# Editing an antibody Fv against a Streptomyces DUF4404 family protein

Target, a DUF4404 family protein from Streptomyces: MSVQDLRHRLESLRERLDEQPALAPREREEIRALIDKIEDRLRTGDTTSHSGLTHGVSLSAERFEADHPGVAGALRGIGVALANIGI

Starting Fv, with VH and VL each numbered sequentially: VH: DVQLVESGGGLVQPGGSRKLSCAASGFTFSKRRIHWVRQAPEMGLEWVAYISGRTGSAYYGDTVKGRFTISRDNPKNTLFLQMTSLRSEDTAMYYCARGTFTPDGGLISFAYWGQGTSVTVSS VL: NIMLTQSPSSLAVSAGERVTMSCKSTQSLFDEYEKINQLAWYQQKPGQSPKLLIYWASNRDSGVPDRFTGSGSGTDFTLTINSVQPEDLAVYYCHQDMLPYTFGGGTKLEIK

A model of the two together, with the target as the first chain:
Amino acid sequence: MSVQDLRHRLESLRERLDEQPALAPREREEIRALIDKIEDRLRTGDTTSHSGLTHGVSLSAERFEADHPGVAGALRGIGVALANIGI
Amino acid sequence: DVQLVESGGGLVQPGGSRKLSCAASGFTFSKRRIHWVRQAPEMGLEWVAYISGRTGSAYYGDTVKGRFTISRDNPKNTLFLQMTSLRSEDTAMYYCARGTFTPDGGLISFAYWGQGTSVTVSS
Amino acid sequence: NIMLTQSPSSLAVSAGERVTMSCKSTQSLFDEYEKINQLAWYQQKPGQSPKLLIYWASNRDSGVPDRFTGSGSGTDFTLTINSVQPEDLAVYYCHQDMLPYTFGGGTKLEIK
């Protein structure tokens, strides 16, 4: 469980978004915004424990489960990695 | 067609330095992570490093951390591996490799490979 | 780091025979969130670069003949060649697709 694992998962999700033509533009923007928030926290070193970011990731994963199960799975993995490093 | 062509190998003395290049074509280079993977004679394959397309973040295998630097020049569609403090165990064929995405959207790390460039570290 | 152990290290068979080779991982390769095993098999013929055969333990890459079958899950994986052809002379590697990436030591297949 490491910051490096989380960063690797975020990089993989970004590449997946670039290669997923079936995602609607709003869905793509939503996920990119979430990735950006997580990466910003990693860059600043902000480890303030607020459940909002992890909760937002979980909600996003639930929303994508039916139509984009691969994206939902990737988001769940990111949520666990976030929880493990205390974000 | 995806094409990856490595160059810059050769004979190097221990402790020396060498910079490898990988010329890429047939895809949007700036958006894709690219890897270096090496294969020693009589040995298996070993992942060396990758560099992200968008962020430029670099990730290294444990055996090369601190000695090797992966980099890219996106306008020239070129990947580099700067090797320093070379040891005999770095003797290998060096490949660059790119992944692909399955129809289900999964990432496979090493779907396309170049032909490799050989580095021999010998006194 | 996740280590992969392949067996046997080499084998020789006649064309038409069935071949089975093993890859064992020190940790589970099953991703509970994406529901896939992050294990791939590569073929490397003499003088060539590795070529992807099987991804996610059991999915054949495009253009790979039906005689190649991947199976297994978790920590134990198998590559089977149902009726070996002369062109299958190669070293076969398993690879786990979690950072840091690792490969097995390979199984060399020779045709008698």
């Amino acid at each position: 469980m490491s910051v490096q694992d989380l960063r690797h998962r975020l990089e993989s999700l970004r590449e997946r978004l670039d290669e997923q033509p079936a995602l609607a533009p709003r869905e793509r923007e939503e996920i990119r915004a979430l990735i950006d928030k997580i990466e910003d926290r990693l860059r600043t070193g902000d480890t303030t424990s607020h459940s909002g970011l992890t909760h937002g990731v979980s909600l996003s994963a639930e929303r994508f489960e039916a139509d984009h199960p691969g994206v939902a799975g990737a988001l769940r993995g990111i949520g666990v990695a976030l929880a493990n490093i205390g974000i | 067609d995806v094409q990856l062509v490595e160059s810059g190998g050769g004979l190097v003395q221990p402790g020396g330095s060498r910079k490898l290049s990988c010329a890429a074509s047939g895809f949007t280079f700036s958006k894709r992570r690219i890897h270096w993977v090496r294969q020693a004679p009589e040995m298996g394959l070993e992942w060396v490093a990758y560099i992200s397309g968008r962020t430029g973040s670099a990730y290294y295998g444990d055996t090369v951390k601190g000695r090797f630097t992966i980099s890219r020049d996106n306008p020239k569609n070129t990947l580099f591996l700067q090797m320093t403090s070379l040891r005999s165990e770095d003797t290998a064929m060096y490949y660059c490799a790119r992944g692909t995405f399955t129809p289900d959207g999964g990432l496979i790390s090493f779907a396309y490979w170049g032909q490799g460039t050989s580095v021999t570290v010998s006194s | 780091n996740i280590m992969l152990t392949q067996s046997p290290s080499s084998l020789a068979v006649s064309a038409g025979e069935r071949v089975t080779m093993s890859c064992k991982s020190t940790q589970s390769l099953f991703d509970e969130y994406e529901k896939i095993n992050q294990l791939a098999w590569y073929q490397q013929k003499p003088g060539q670069s590795p070529k992807l055969l099987i991804y996610w333990a059991s999915n054949r890459d495009s253009g790979v003949p039906d005689r190649f079958t991947g199976s297994g899950s978790g920590t134990d994986f198998t590559l089977t060649i149902n009726s070996v052809q002369p062109e299958d002379l190669a070293v076969y590697y398993c690879h786990q697709d979690m950072l840091p990436y690792t490969f097995g030591g390979g199984t060399k297949l020779e045709i008698k």

Every structure and binding outcome here is predicted, and none has been measured.

## Step 1: VH Y50S + VL Y101Q

Problem. VH Y50 rests against target H8 and hydrogen-bonds to it, while VL Y101 grazes the same histidine. What happens when both rings become smaller polar groups?

Solution. The pair ranks worse, and the starting design remains the running best. No reliable binding pose emerges, so lost support for target H8 is only a plausible cause.

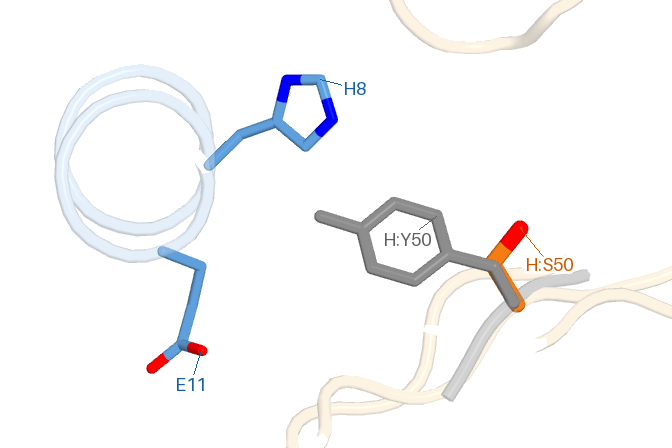
VH Y50S beside target H8 and E11, with the old side chain gray, the new one orange and target residues blue. Only one of the repeated predictions is pictured each time, with dashes for its possible hydrogen bonds; a bond that most other predictions lack is treated as absent in the text.

## Step 2: VH R54K + VL L99E

Problem. VH R54 lies against target R14 and forms a salt bridge with D18. VL L99 touches target Q4 and H8. How do lysine and glutamate compare?

Solution. Computed binding goes down sharply, and the Fv cannot be placed with confidence. Lysine may not match arginine's reach, or a charge may be costly where leucine sat.

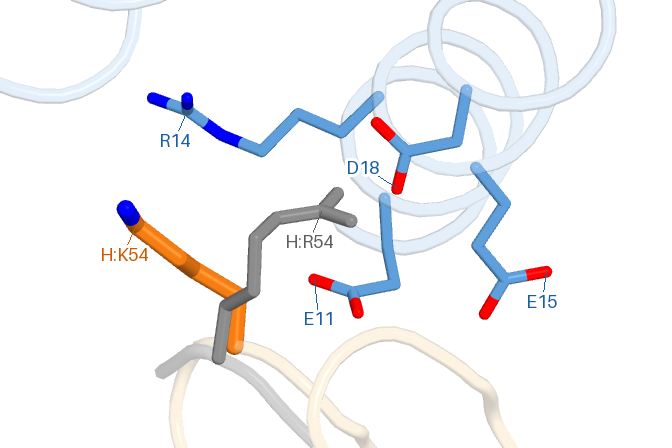
VH R54K with target E11, R14, E15 and D18.

## Step 3: VH R54Y + VH G105T

Problem. VH R54 pairs with target D18, and VH G105 has a backbone hydrogen bond with target R16. What do tyrosine and threonine change?

Solution. The design ranks about the same and is not kept. VH Y54 still touches target R14 and hydrogen-bonds to D18, perhaps standing in for the salt bridge. VH T105 preserves the backbone bond.

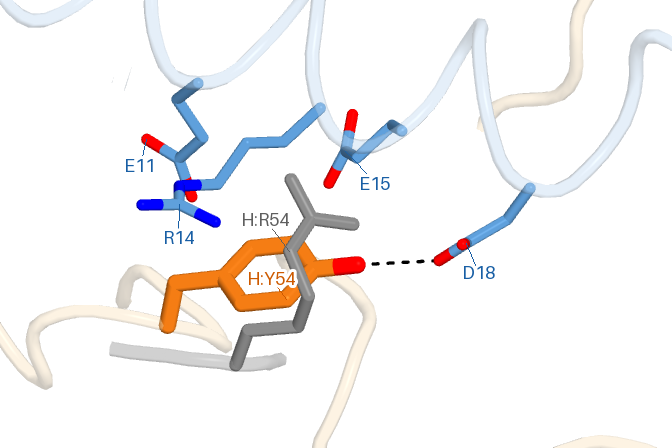
VH R54Y near target R14 and D18.

## Step 4: VH F101L + VL Y33F

Problem. VH F101 covers target E15, R16 and E19, while VL Y33 lies over target R76, G77 and V80. What follows when the first loses its ring and the second its hydroxyl?

Solution. This pair comes out ahead in the prediction and becomes the running best. VL F33 adds contact with target G73 and a backbone hydrogen bond with R76. VH L101 retains target R16 and E19. Glycines leave a helix surface exposed, which may suit a flat, nonpolar ring, though neither edit is tested alone.

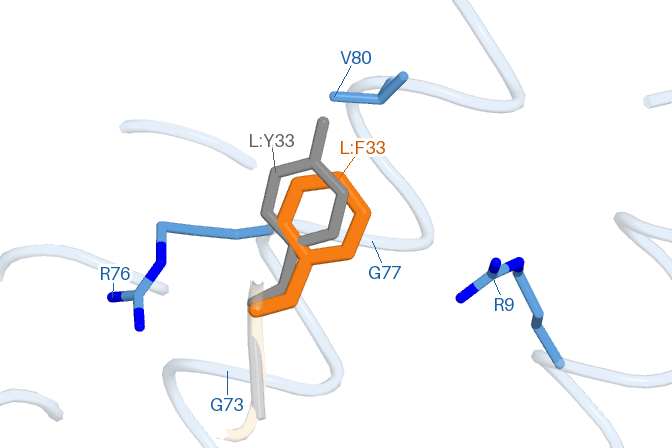
VL Y33F with target G73, R76, G77 and V80.

## Step 5: VH K31R + VH Y59H

Problem. VH K31 only skims target E15 and D18, and VH Y59 leans on target Q4. How do arginine and histidine fare?

Solution. The edits are predicted to stabilize the complex, and both join the running best. VH R31 settles against target D18. VH H59 touches target H8 and hydrogen-bonds to E11, as VH Y50 now does too. Better engagement of either acidic residue could explain the gain.

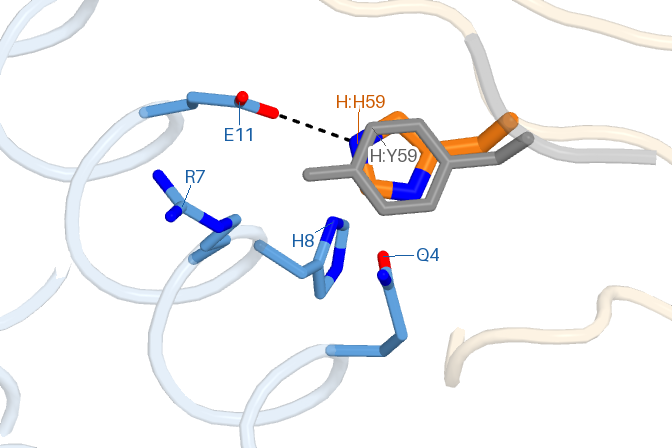
VH Y59H with target Q4, R7, H8 and E11.

## Step 6: VL F33I + VL Y101H

Problem. VL F33 spans target G73, R76, G77 and V80, whereas VL Y101 hardly reaches target H8. What is the effect of isoleucine and histidine?

Solution. The variant ranks far worse, with no dependable pose. Branched isoleucine may fit the glycine patch less well than a ring, but this step cannot separate the edits.

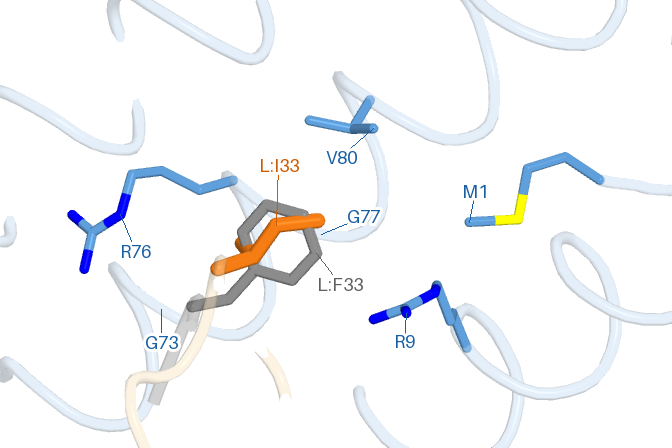
VL F33I near target G73, R76, G77 and V80.

## Step 7: VH R32M + VH T55S + VH L101F

Problem. VH R32 forms a salt bridge with target E15 and touches E19. VH T55 brushes target E11 and E39, and VH L101 contacts target R16 and E19. Where does this triple edit land?

Solution. It comes out far behind in the prediction, leaving no trustworthy contacts to read. One suspect is methionine, which cannot offer target E15 a positive charge.

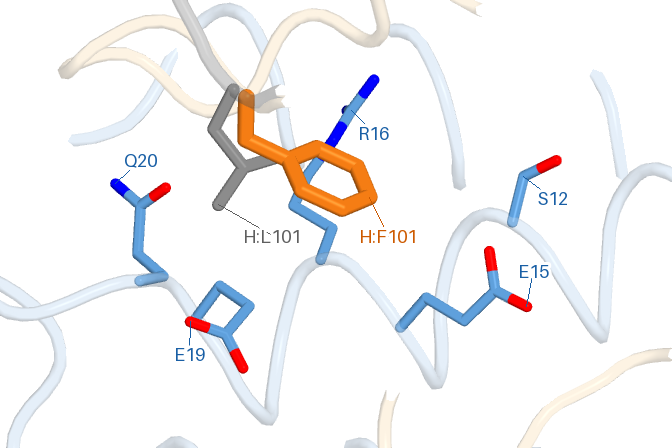
VH L101F with target E15, R16 and E19.

## Step 8: VH S57Y + VL Y101H

Problem. VH S57 hydrogen-bonds to target E11, and VL Y101 sits at the edge of target H8. Does enlarging one and shrinking the other matter?

Solution. Computed binding is essentially unchanged, so the running best stands. VH Y57 trades target E11 for contact and a hydrogen bond with R7, while VL H101 has no lasting target contact. Tolerance of that histidine suggests that VL F33I is the larger problem in step 6.

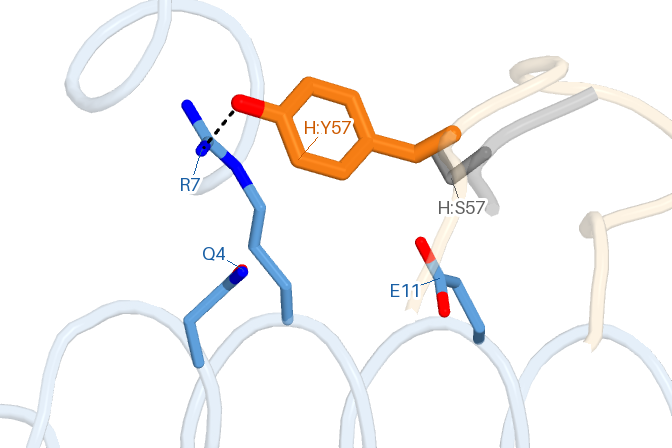
VH S57Y with target Q4, R7 and E11.

## Step 9: VH R33K + VH G105W

Problem. VH R33 hydrogen-bonds to target S12 and holds E15 through a salt bridge and a backbone bond. VH G105 has its backbone bond with target R16. What do lysine and tryptophan bring?

Solution. They are expected to hurt a great deal. VH W105 adds contact with target R16 and V71, but VH K33 merely touches target E15. Arginine's branched head can donate several hydrogen bonds, and charge alone probably cannot replace it.

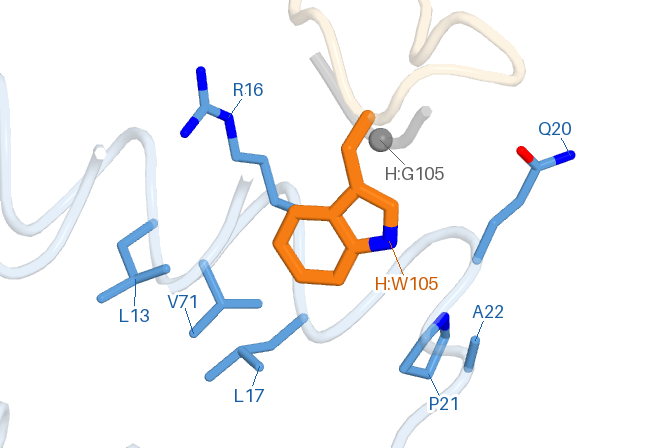
VH G105W with target R16, Q20 and V71.

## Step 10: VH R54N + VH G106A

Problem. VH R54 contacts target R14 and pairs with D18, while VH G106 just reaches target R16. How do asparagine and alanine rank?

Solution. They rank worse. VH N54 keeps target R14 but loses D18, and VH A106 makes no consistent contact. VH R31 picks up a salt bridge with target D18, while the bridge from VH R32 moves from target E15 to E19. These new pairings apparently fall short.

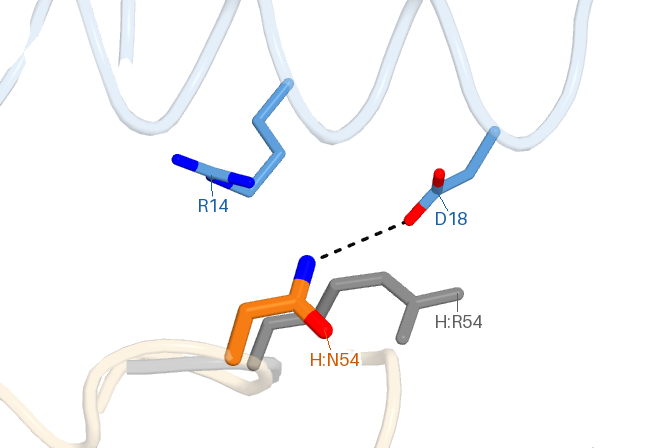
VH R54N with target R14 and D18.

## Step 11: VH R31N + VH T55D + VH L107V

Problem. VH R31 touches target D18, VH T55 grazes target E11 and E39, and VH L107 rests on target S12 and R16. What comes of shortening two side chains and adding an acid?

Solution. The combination is predicted to destabilize the complex severely. VH D55 gains a salt bridge with target R7, but VH N31 scarcely meets target D18 and VH V107 loses target R16. VH R32 also leaves target E15. Together these losses likely outweigh the new bridge.

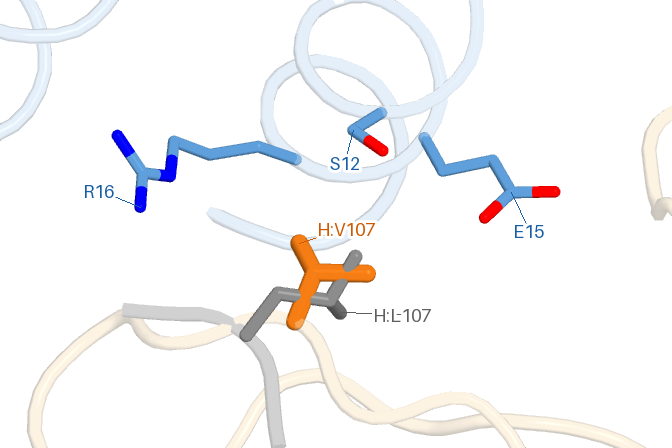
VH L107V with target S12, E15 and R16.

## Step 12: VH G106N + VH L107V

Problem. In CDR-H3, VH G106 skims target R16, and VH L107 contacts both target S12 and R16. What if the first grows and the second shrinks?

Solution. Computed binding goes down steeply. VH N106 hydrogen-bonds to target R16, but VH V107 no longer holds the target, and VH R32 again leaves target E15. Valine may be too short, or the loop may need glycine's flexibility.

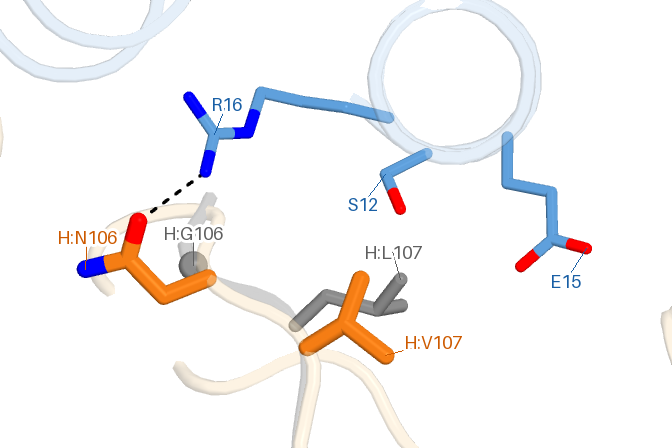
VH G106N + VH L107V with target S12, E15 and R16.

## Step 13: VH R33L + VH S52N + VH D104R

Problem. VH R33 bonds to target S12 and E15, VH S52 touches target E11, and VH D104 has no regular target partner. How does this redistribution of charge fare?

Solution. It ranks far worse, and the pose is uncertain. Leucine cannot make arginine's side-chain bonds, an explanation consistent with step 9, although the other edits may contribute.

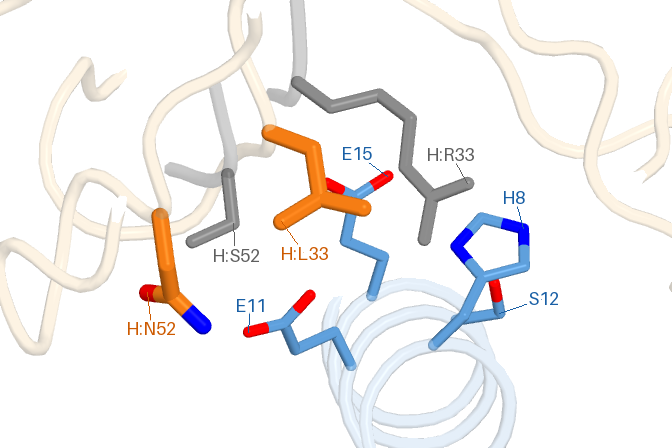
VH R33L + VH S52N with target H8, E11, S12 and E15.

## Step 14: VH R31K + VL Y101N

Problem. VH R31 lies against target D18, and VL Y101 brushes target H8. What happens with lysine restored and asparagine replacing the ring?

Solution. The prediction puts this pair far behind. VH K31 only grazes target E15 and D18, VL N101 has no stable contact, and VH R32 swaps its bridge from target E15 to E19. The modest direct losses do not explain so large a drop.

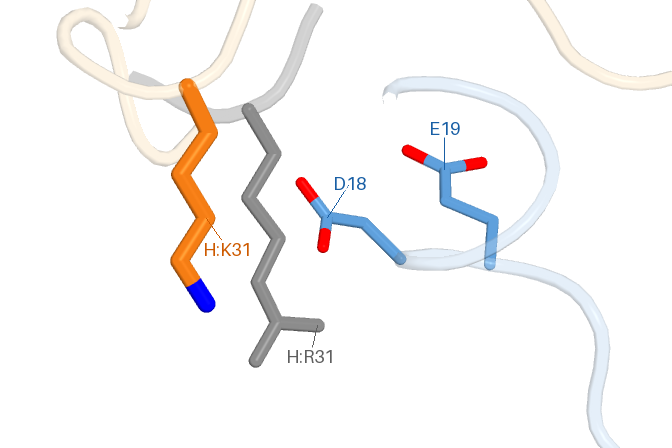
VH R31K with target D18 and E19.

## Step 15: VH L101F + VL F33Y

Problem. VH L101 touches target R16 and E19, and VL F33 covers target G73, R76, G77 and V80. What does reversing step 4 do now?

Solution. The reversal is expected to hurt badly. VH F101 regains target E15, but VL Y33 loses target G73 and the backbone bond with R76. VH R33 and VH L107 also fit less closely against target S12. The hydroxyl may suit the glycine patch poorly, though the edits again act together.

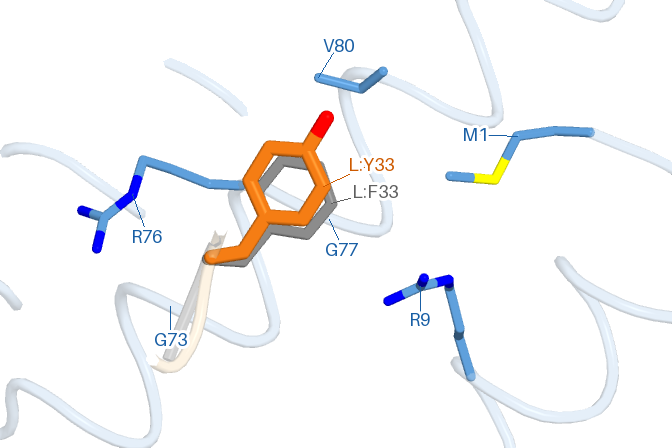
VL F33Y with target G73, R76, G77 and V80.

## Step 16: VH R31A + VH G105L

Problem. VH R31 contacts target D18, and VH G105 makes a backbone bond with target R16. How do two nonpolar replacements compare?

Solution. Computed binding goes down. VH L105 keeps the backbone bond and reaches target Q20, while VH A31 hardly meets target E15 or D18. The added contact probably fails to repay the loss of arginine.

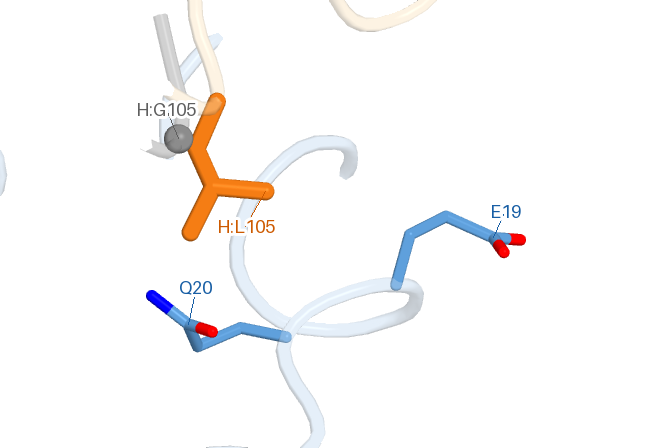
VH G105L with target E19 and Q20.

## Step 17: VH Y50P + VH R54E + VL Y101I

Problem. VH Y50 hydrogen-bonds to target H8 and E11, VH R54 pairs with target D18, and VL Y101 skims target H8. What results from removing both rings and reversing the charge?

Solution. The design ranks far worse and yields no convincing pose. Proline may distort the backbone, and glutamate would likely repel target D18.

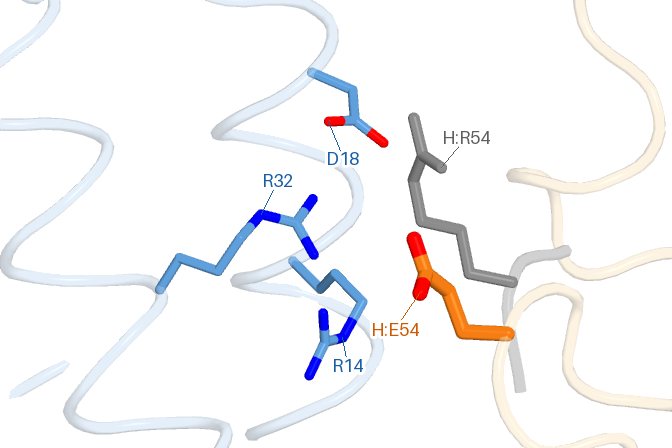
VH R54E with target R14, D18 and R32.

## Step 18: VH S57R + VH H59Y + VH L101F

Problem. VH S57 and VH H59 hydrogen-bond to target E11, and the histidine also touches target H8. VH L101 contacts target R16 and E19. What do three larger side chains do?

Solution. Computed binding goes up, making this the running best. VH R57 forms salt bridges with target E11 and E39, despite lying against positively charged R7. VH Y59 spreads over target Q4, R7, H8 and E11, keeping the hydrogen bond, and VH F101 regains target E15. The new bridges plausibly drive the gain, but no variant isolates them.

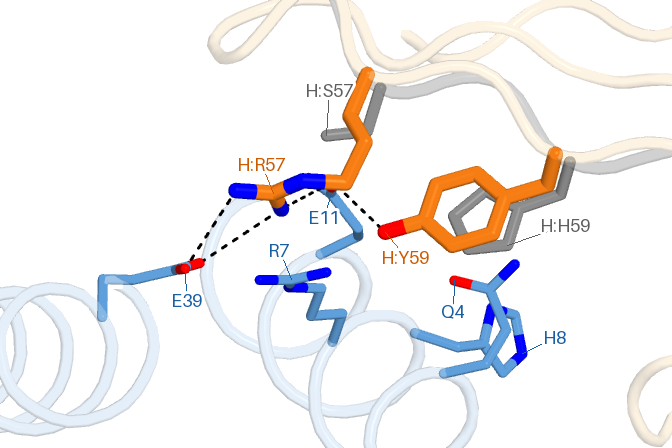
VH S57R + VH H59Y with target Q4, R7, H8, E11 and E39.

## The resulting design

The overall best comes from step 18 and ranks far better than the start, with a confidently predicted interface. Because VH positions 59 and 101 return to their original residues, the net change is VH K31R + VH S57R + VL Y33F.

Final sequences: VH: DVQLVESGGGLVQPGGSRKLSCAASGFTFSRRRIHWVRQAPEMGLEWVAYISGRTGRAYYGDTVKGRFTISRDNPKNTLFLQMTSLRSEDTAMYYCARGTFTPDGGLISFAYWGQGTSVTVSS VL: NIMLTQSPSSLAVSAGERVTMSCKSTQSLFDEFEKINQLAWYQQKPGQSPKLLIYWASNRDSGVPDRFTGSGSGTDFTLTINSVQPEDLAVYYCHQDMLPYTFGGGTKLEIK

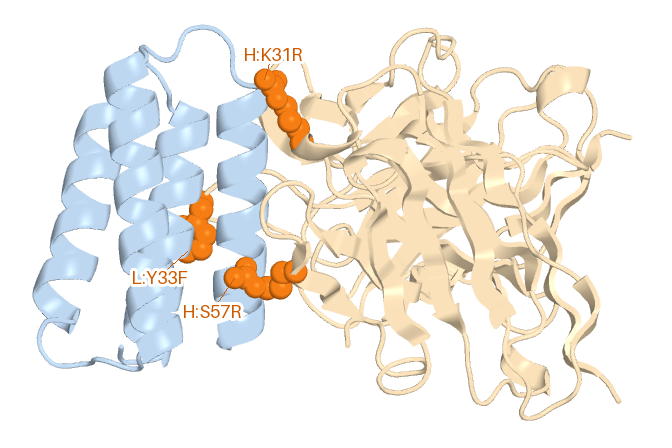
The whole final complex, with the target pale blue, the binder pale orange and side chains that differ from the start as orange spheres.

## What this target wants from a binder

The predictions favor arginines facing the target's acidic residues: VH R57 at E11 and E39, VH R32 and VH R33 at E15, and VH R31 and VH R54 at D18. Every step that swaps one of these for lysine falls behind, although tyrosine appears tolerable at VH 54.

They also favor aromatic rings, with VH Y50 and VH Y59 around target H8, and VL F33 over target G73 and G77. Both leucine and phenylalanine at VH 101 appear in improved designs, lying against target R16 and E19. Target R16 also receives a salt bridge from VL E34, which is never edited, and a backbone bond from VH G105, where steps with larger residues bring no predicted gain.

The predictions argue against removing charge from VH R32 or VH R33, placing an acid opposite target D18, shortening VH L107, or replacing VL F33 with isoleucine or tyrosine. Since every step combines edits, these preferences are inferences. Overall, the predictions favor adding contacts while preserving the bonds to target E15.